The target was a GyrI-like domain-containing protein from Actinomycetota, and the binder a helical minibinder of 63 residues.

Target sequence: MVYEIEERELEPEVLASIRSWVSMEEMAERMGRDFDRITAVLRAQGVEPAGPPLAYYHAWTEDAGDLEVGFPVEQPFVARDGVVRSQLPGGKALFTVYIGQYDKIEPAYNAMQAYAVQNGLDLAPYMWERYLTKPDEEPDLSKHVTHVYWPLVEA

Starting binder: MWKEFKEFIKEDKREFFKSLDGKTVEDLAEEFKKKKGKLSKEEEIWAKVFFSLLLMLYRRFFR

Predicted starting complex, target first:
């Protein structure tokens, strides 16, 4: 499978998010619950997300991770129910588009890592993904779109 | 719905995760449906999304 890897200069983005240390077995449930909570908090304040939901993997071990889930926002909102204002960093990153069931995403990660090695680039120990497909609007998981962002660190 | 997915994971979590090896999203969704009974169309979609994430996490961290 061939992935087009782009090098991008990103602008910082403000998020409405929940960040927590989550065990691997709880992570899937926590993401779903937290996205629902953030959506409810924003809707109650008349704030619309400025883009799709995202997951920011700050760090991870073999059985847990520092996970931040959220939505980009461009309107002010009041922090509530564990939903806070945070940021995605700007700077250089690799970018690719994955189309398919999320459980088969690993080759996209491998392609980004191979690209970094081939071009003498150093990937950050953190990364994030945006989930462009709403599952209730597209039941065919093979058509789901994930945007993958992997920041570069200065050598 | 998220609580029901969490409860689907067996009490012996180590054995549950080992049992994921070789299973597909479709296998897990069918097992969930058998244990929980009839699912709405929306619930079936979200079950597949849940298990797709679960399998990705398993493969990334447990290989």
């Amino acid at each position: 499978m061939v992935y087009e890897i782009e090098e991008r200069e990103l602008e910082p983005e403000v998020l409405a998010s929940i960040r927590s240390w989550v065990s691997m077995e709880e992570m899937a449930e926590r993401m779903g619950r937290d996205f629902d909570r953030i959506t409810a908090v924003l809707r109650a304040q008349g704030v619309e997300p400025a883009g799709p939901p995202l997951a920011y993997y700050h760090a991870w071990t073999e059985d847990a991770g520092d996970l931040e889930v959220g939505f980009p926002v461009e309107q002010p909102f009041v922090a509530r129910d564990g939903v806070v204002r945070s940021q995605l960093p700007g700077g250089k990153a690799l970018f690719t588009v994955y189309i398919g069931q999320y459980d088969k995403i690993e080759p996209a990660y491998n392609a980004m890592q191979a690209y970094a090695v081939q071009n003498g680039l150093d990937l950050a120990p953190y990364m994030w993904e945006r989930y462009l497909t709403k599952p209730d609007e597209e039941p065919d998981l093979s058509k789901h779109v994930t945007h993958v962002y992997w920041p570069l660190v200065e050598a | 719905m998220w609580k029901e997915f969490k409860e689907f994971i067996k009490e012996d979590k180590r054995e549950f995760f080992k049992s994921l090896d070789g299973k597909t999203v479709e296998d897990l969704a069918e097992e969930f449906k058998k244990k929980k009974g009839k699912l709405s169309k929306e619930e079936e979609i979200w079950a597949k999304v849940f298990f797709s994430l679960l399998l990705m996490l398993y493969r990334r961290f447990f290989r």

The target's site comprised a helical stretch from Met24 to Asp36, neighbouring strands, and loops bearing Tyr102, Asp103 and Pro135. The binder met it mainly through its fourth helix. Each trial mutated the best design so far, termed the template. All structures and binding outcomes were computed, and none was measured.

## Trial 1: position 55

Leucine 55, which only grazed the target's Asp103, was changed to phenylalanine. This was predicted to weaken affinity. The variant could not be placed reliably, and so marginal an original contact did not explain the loss.

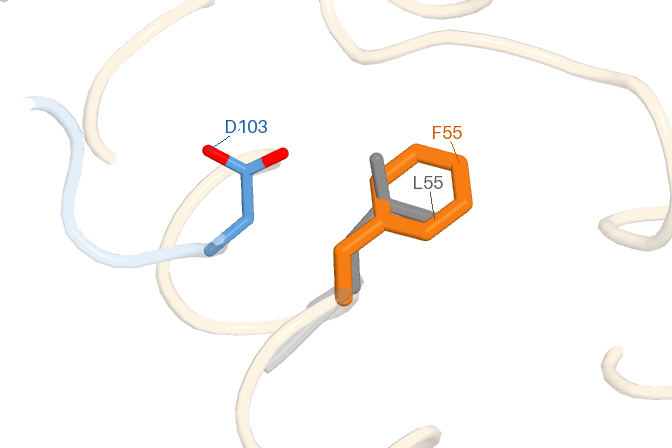
Leucine 55 to phenylalanine near Asp103, with the old side chain gray, the new one orange and target residues blue. Throughout, dashed lines are the polar contacts of just the one model drawn; some don't hold up in repeat predictions, and the text doesn't count them.

## Trial 2: position 61

Phenylalanine 61, resting against the target's Met24 and Trp60, was changed to tyrosine. The mutation was modelled as affinity-reducing, and no dependable complex emerged. The added hydroxyl may have been poorly accommodated among these nonpolar neighbours.

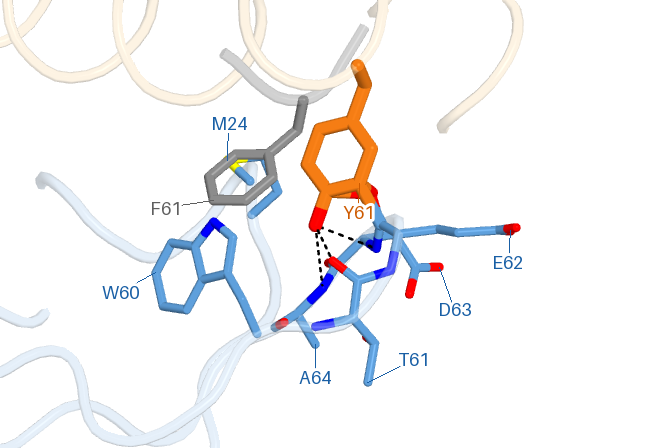
Phenylalanine 61 to tyrosine, with the target's Met24 and Trp60 to Ala64.

## Trial 3: position 59

Arginine 59, which formed a salt bridge and a backbone hydrogen bond with the target's Asp103, was changed to glutamate. Predicted affinity held steady, and the template was retained. Glu59 lay near the target's like-charged Glu106, while the binder's Ile9 and Phe16 gained contact with Glu25. The arginine's bonds were apparently dispensable, or their loss was offset.

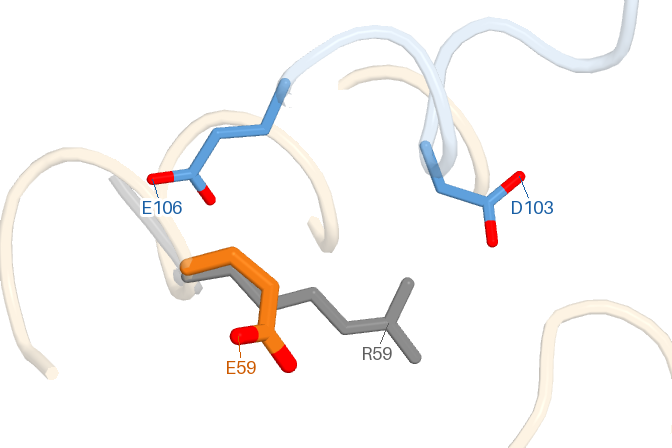
Arginine 59 to glutamate, with the target's Asp103 and Glu106.

## Trial 4: positions 3, 17 and 45

Three mutations were combined: lysine 3 to glutamate, phenylalanine 17 to isoleucine and isoleucine 45 to valine. Lys3 had no stable contact, Phe17 lay against the target's Glu25, and Ile45 against Pro135 and Pro139. The variant was expected to bind more tightly and became the template. Glu3 formed a salt bridge with the target's Arg33, Ile17 made no lasting contact, and Val45 kept both prolines. The binder's Met56 also reached Ile105. The gain could not be assigned to any one mutation.

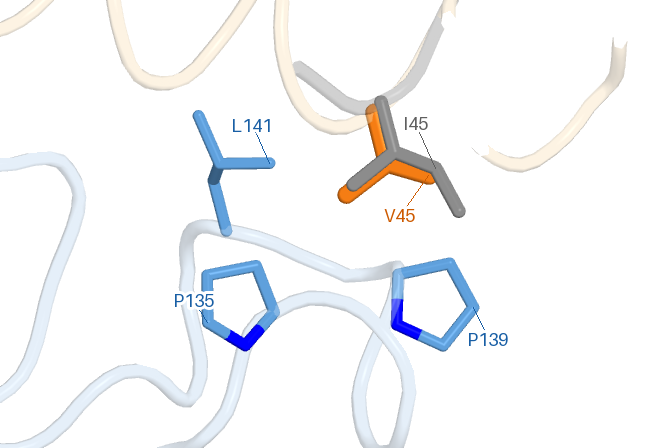
Isoleucine 45 to valine, with the target's Pro135, Pro139 and Leu141.

## Trial 5: position 57

Leucine 57, in contact with the target's Met24 and Met27, was changed to phenylalanine. This left computed affinity much as it was, and the template stood. The ring touched Met27, Ala28, Met31 and Tyr57, while the binder lost its Glu3 salt bridge and gained one from Lys13 to Glu26. This hydrophobic patch seemed to accept either side chain.

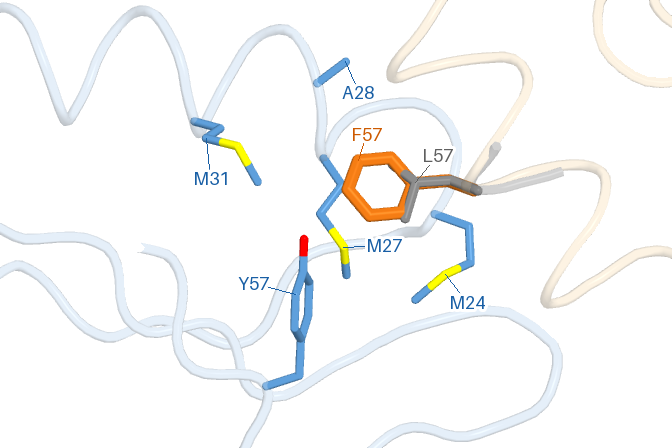
Leucine 57 to phenylalanine, with the target's Met24, Met27, Ala28, Met31 and Tyr57.

## Trial 6: position 54

Leucine 54, which brushed the target's Glu25 and Ala28, was changed to aspartate. The mutation was predicted to be strongly affinity-reducing, and the binding mode became uncertain. Aspartate may have been repelled by Glu25 or destabilised the binder's own helical packing.

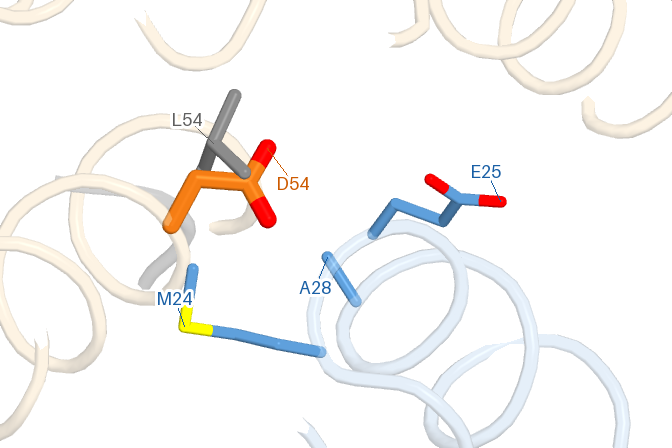
Leucine 54 to aspartate, with the target's Met24, Glu25 and Ala28.

## Trial 7: position 52

Serine 52, lying against the target's Asp103 with a hydrogen bond between their backbones, was changed to tyrosine. Predicted affinity declined sharply, and no credible placement was found. So close an approach to the loop probably left no room for a ring.

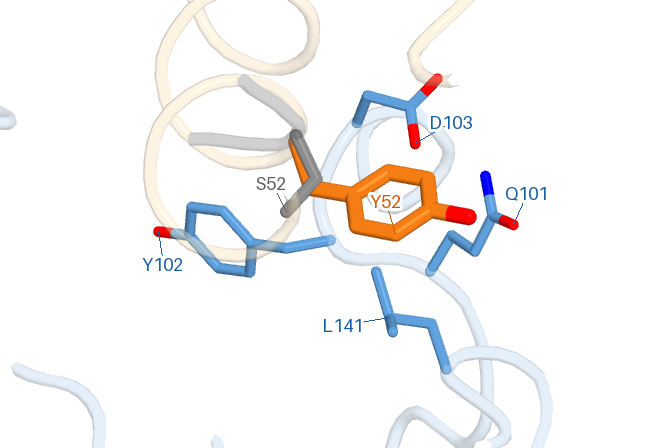
Serine 52 to tyrosine, overlaid on the earlier design's pose, with the target's Gln101, Tyr102, Asp103 and Leu141.

## Trial 8: position 56

Methionine 56, which touched the target's Tyr102, Asp103 and Ile105, was changed to isoleucine. The binder was then expected to bind far less tightly, and its position was unresolved. Isoleucine is shorter and branches beside the backbone, which may have prevented it from extending between these residues.

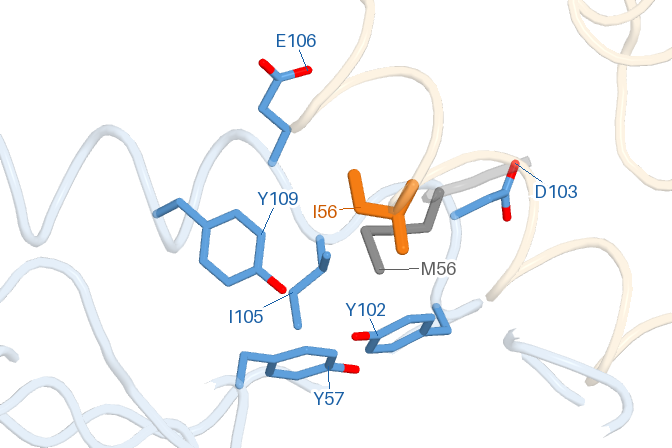
Isoleucine replacing methionine 56, with target residues including Tyr102, Asp103 and Ile105.

## Trial 9: position 56

Methionine 56, still against the target's Tyr102, Asp103 and Ile105, was changed to lysine. This greatly improved predicted affinity, and the variant became the template. Lys56 kept contact with Tyr102 and Ile105, hydrogen-bonded to Tyr57 and Tyr131, and formed a salt bridge with Glu129. Lysine probably preserved methionine's slender hydrocarbon reach while delivering a positive charge to polar partners beyond. Elsewhere, the binder's Ser52 gained a hydrogen bond to the Tyr102 backbone, and Leu57 and Phe61 left Met24.

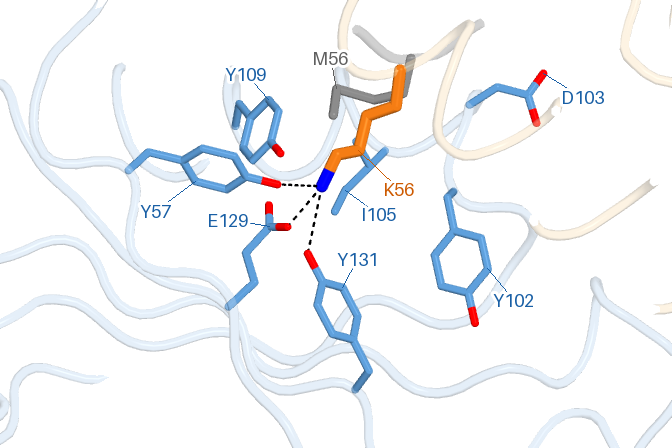
Methionine 56 to lysine, with target residues including Tyr57, Tyr102, Ile105, Glu129 and Tyr131.

## Trial 10: position 17

Isoleucine 17, by now touching the target's Met24 and Glu25, was changed back to phenylalanine. The reversal was modelled as affinity-reducing. Phe17 touched the same residues, but the binder's Ser52 lost hydrogen bonds to Tyr102 and Asp103. The larger ring may have shifted the binder, favouring isoleucine in this template.

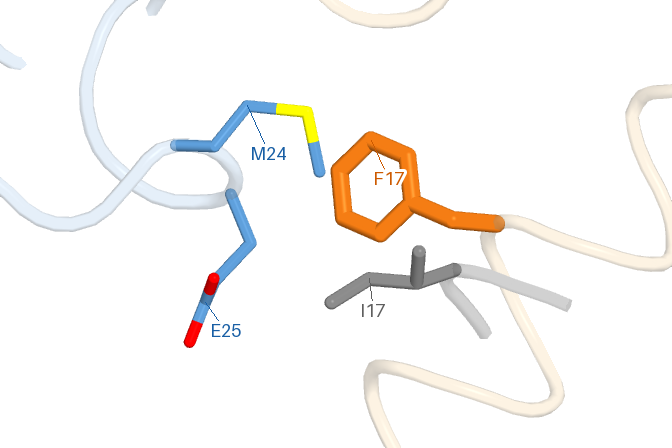
Isoleucine 17 to phenylalanine, with the target's Met24 and Glu25.

## Trial 11: position 33

Lysine 33, on the binder's third helix and without stable target contact, was changed to glutamate. Computed affinity was essentially unchanged, and the template was kept. Glu33 also stayed clear of the target, which presumably made the charge reversal unimportant.

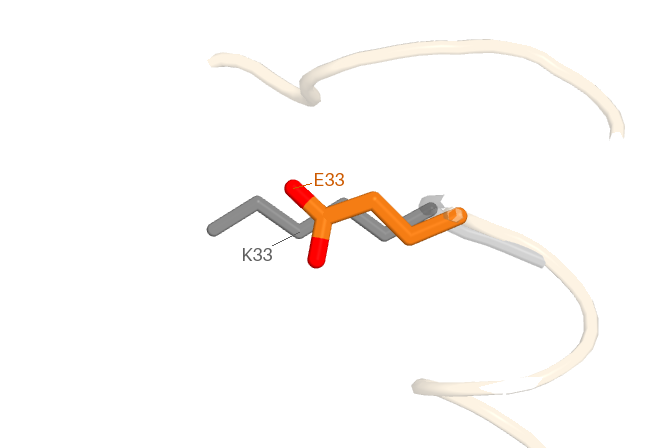
Lysine 33 to glutamate, with no target residue near enough to draw.

## Trial 12: position 3

Glutamate 3, salt-bridged to the target's Arg33, was changed to tyrosine. The variant was expected to bind about as tightly as the template, which remained in place. Tyr3 found no steady partner, suggesting that the salt bridge contributed little at this stage.

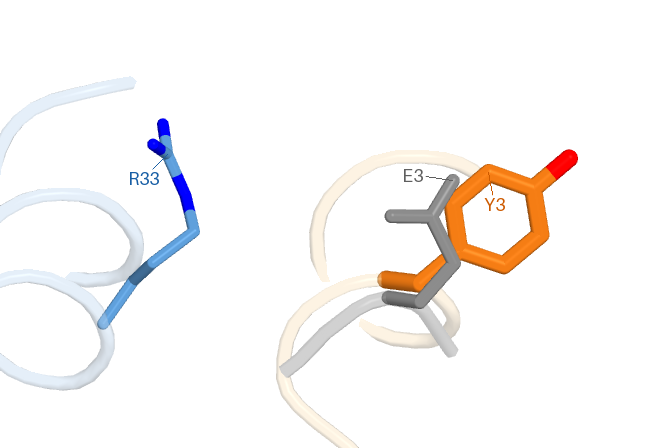
Glutamate 3 to tyrosine, with the target's Arg33.

## Trial 13: position 53

Leucine 53, resting on the target's Met31, was changed to isoleucine. This weakened predicted affinity. Ile53 touched Ala28 and Tyr102 instead, and the binder's Ser52 lost hydrogen bonds to the backbone of the target's loop. Branching nearer the helix may have cost the reach to Met31.

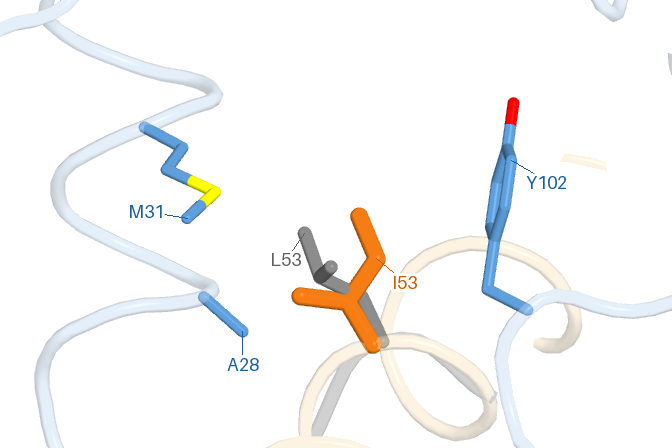
Leucine 53 to isoleucine, with the target's Ala28, Met31 and Tyr102.

## Trial 14: position 56

Lysine 56, bonded to the target's Tyr57, Tyr131 and Glu129 and lying along Tyr102 and Ile105, was changed to valine. The mutation was computed to be severely affinity-reducing and gave no trustworthy complex. Valine lacked the charge and, like isoleucine, was probably too short and branched.

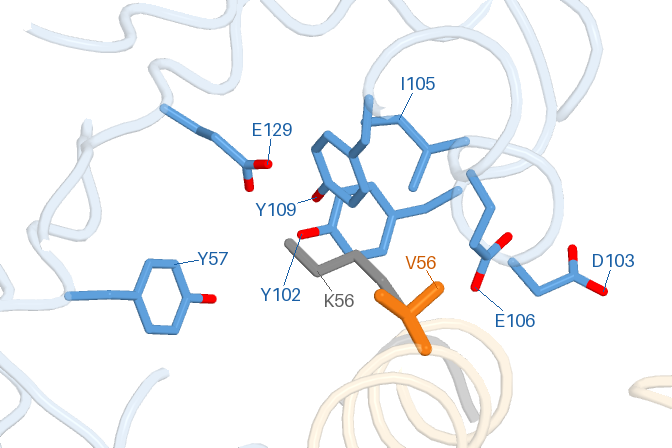
Lysine 56 to valine, with target residues including Tyr57, Tyr102, Ile105 and Glu129.

## Trial 15: position 22

Glycine 22, in a binder loop with no lasting target contact, was changed to glutamate. Predicted affinity improved, and the variant became the template. Glu22 made no steady contact either. The binder's Leu20 reached the target's Met24, although Lys13 lost its salt bridge and Ser52 lost some hydrogen bonds. These contacts did not clearly explain the gain, which may have reflected a less flexible loop.

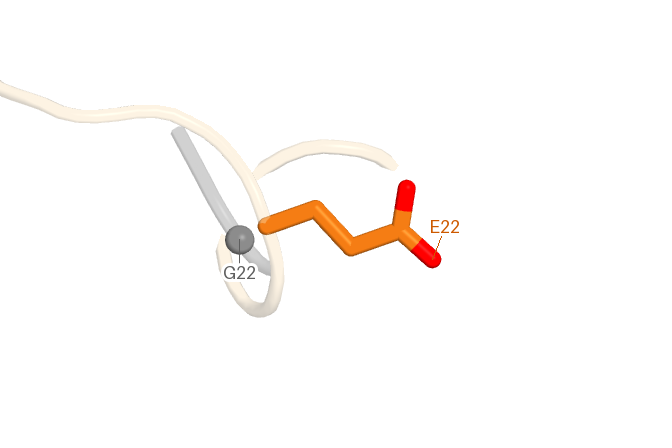
Glycine 22 to glutamate, with no target residue within drawing range.

## Trial 16: position 53

Leucine 53, now against the target's Ala28 and Met31, was changed to methionine. The resulting binder was expected to bind more tightly and was adopted as the template. Met53 kept both contacts and added Tyr102 and Tyr131. Its longer, unbranched chain probably filled this hydrophobic recess better than leucine or isoleucine.

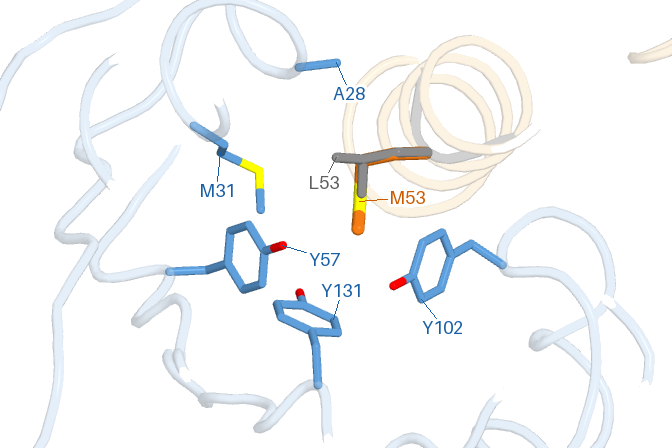
Leucine 53 to methionine, with the target's Ala28, Met31, Tyr57, Tyr102 and Tyr131.

## Trial 17: position 52

Serine 52, touching the target's Tyr102 and Asp103 and backbone-bonded to the latter, was changed to asparagine. This greatly weakened predicted affinity. Asn52 hydrogen-bonded to Asp103 and the Tyr102 backbone and touched Gln101 and Leu141. However, the binder's Lys48 and Val49 lost Leu141, and Val25 lost Asp103. As with tyrosine, extra bulk probably disturbed a close fit, despite the new bonds.

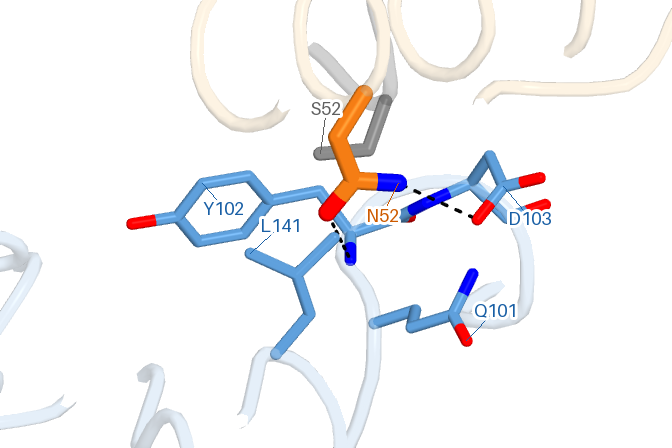
Serine 52 to asparagine, with the target's Gln101, Tyr102, Asp103 and Leu141.

## Requirements of the site

The best design came from trial 16 and carried Glu3, Ile17, Glu22, Val45, Met53 and Lys56. It had a confidently modelled interface and was predicted to bind far more tightly than the starting design.

Final binder: MWEEFKEFIKEDKREFIKSLDEKTVEDLAEEFKKKKGKLSKEEEVWAKVFFSMLLKLYRRFFR

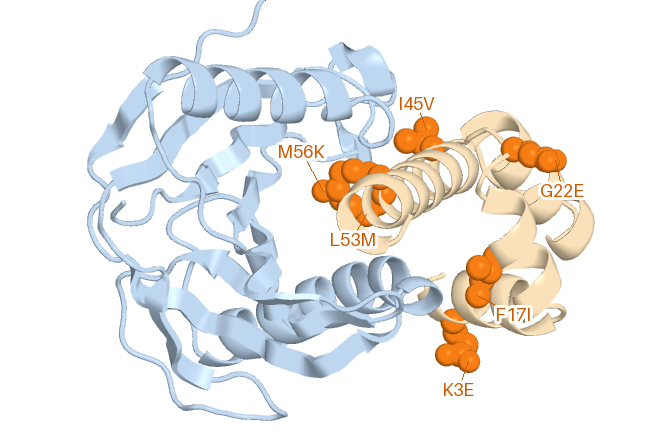
The final complex, with the target pale blue, the binder pale orange and side chains differing from the start as orange spheres.

The predictions favoured an interface centred on three positions of the binder's fourth helix: lysine at 56, reaching the target's Glu129, Tyr57 and Tyr131; methionine at 53, among Ala28, Met31 and the tyrosines; and a small serine at 52, against the Tyr102–Asp103 loop. Around these, they supported leucine at 54 and 55, leucine or phenylalanine at 57, and phenylalanine at 61. Isoleucine at 17 and glutamate at 22 were also preferred, whereas the charges at 3, 33 and 59 mattered little individually.

The predictions argued against side chains branched beside the backbone at 53 and 56, larger residues at 52, aspartate at 54, phenylalanine at 17 or 55, and tyrosine at 61.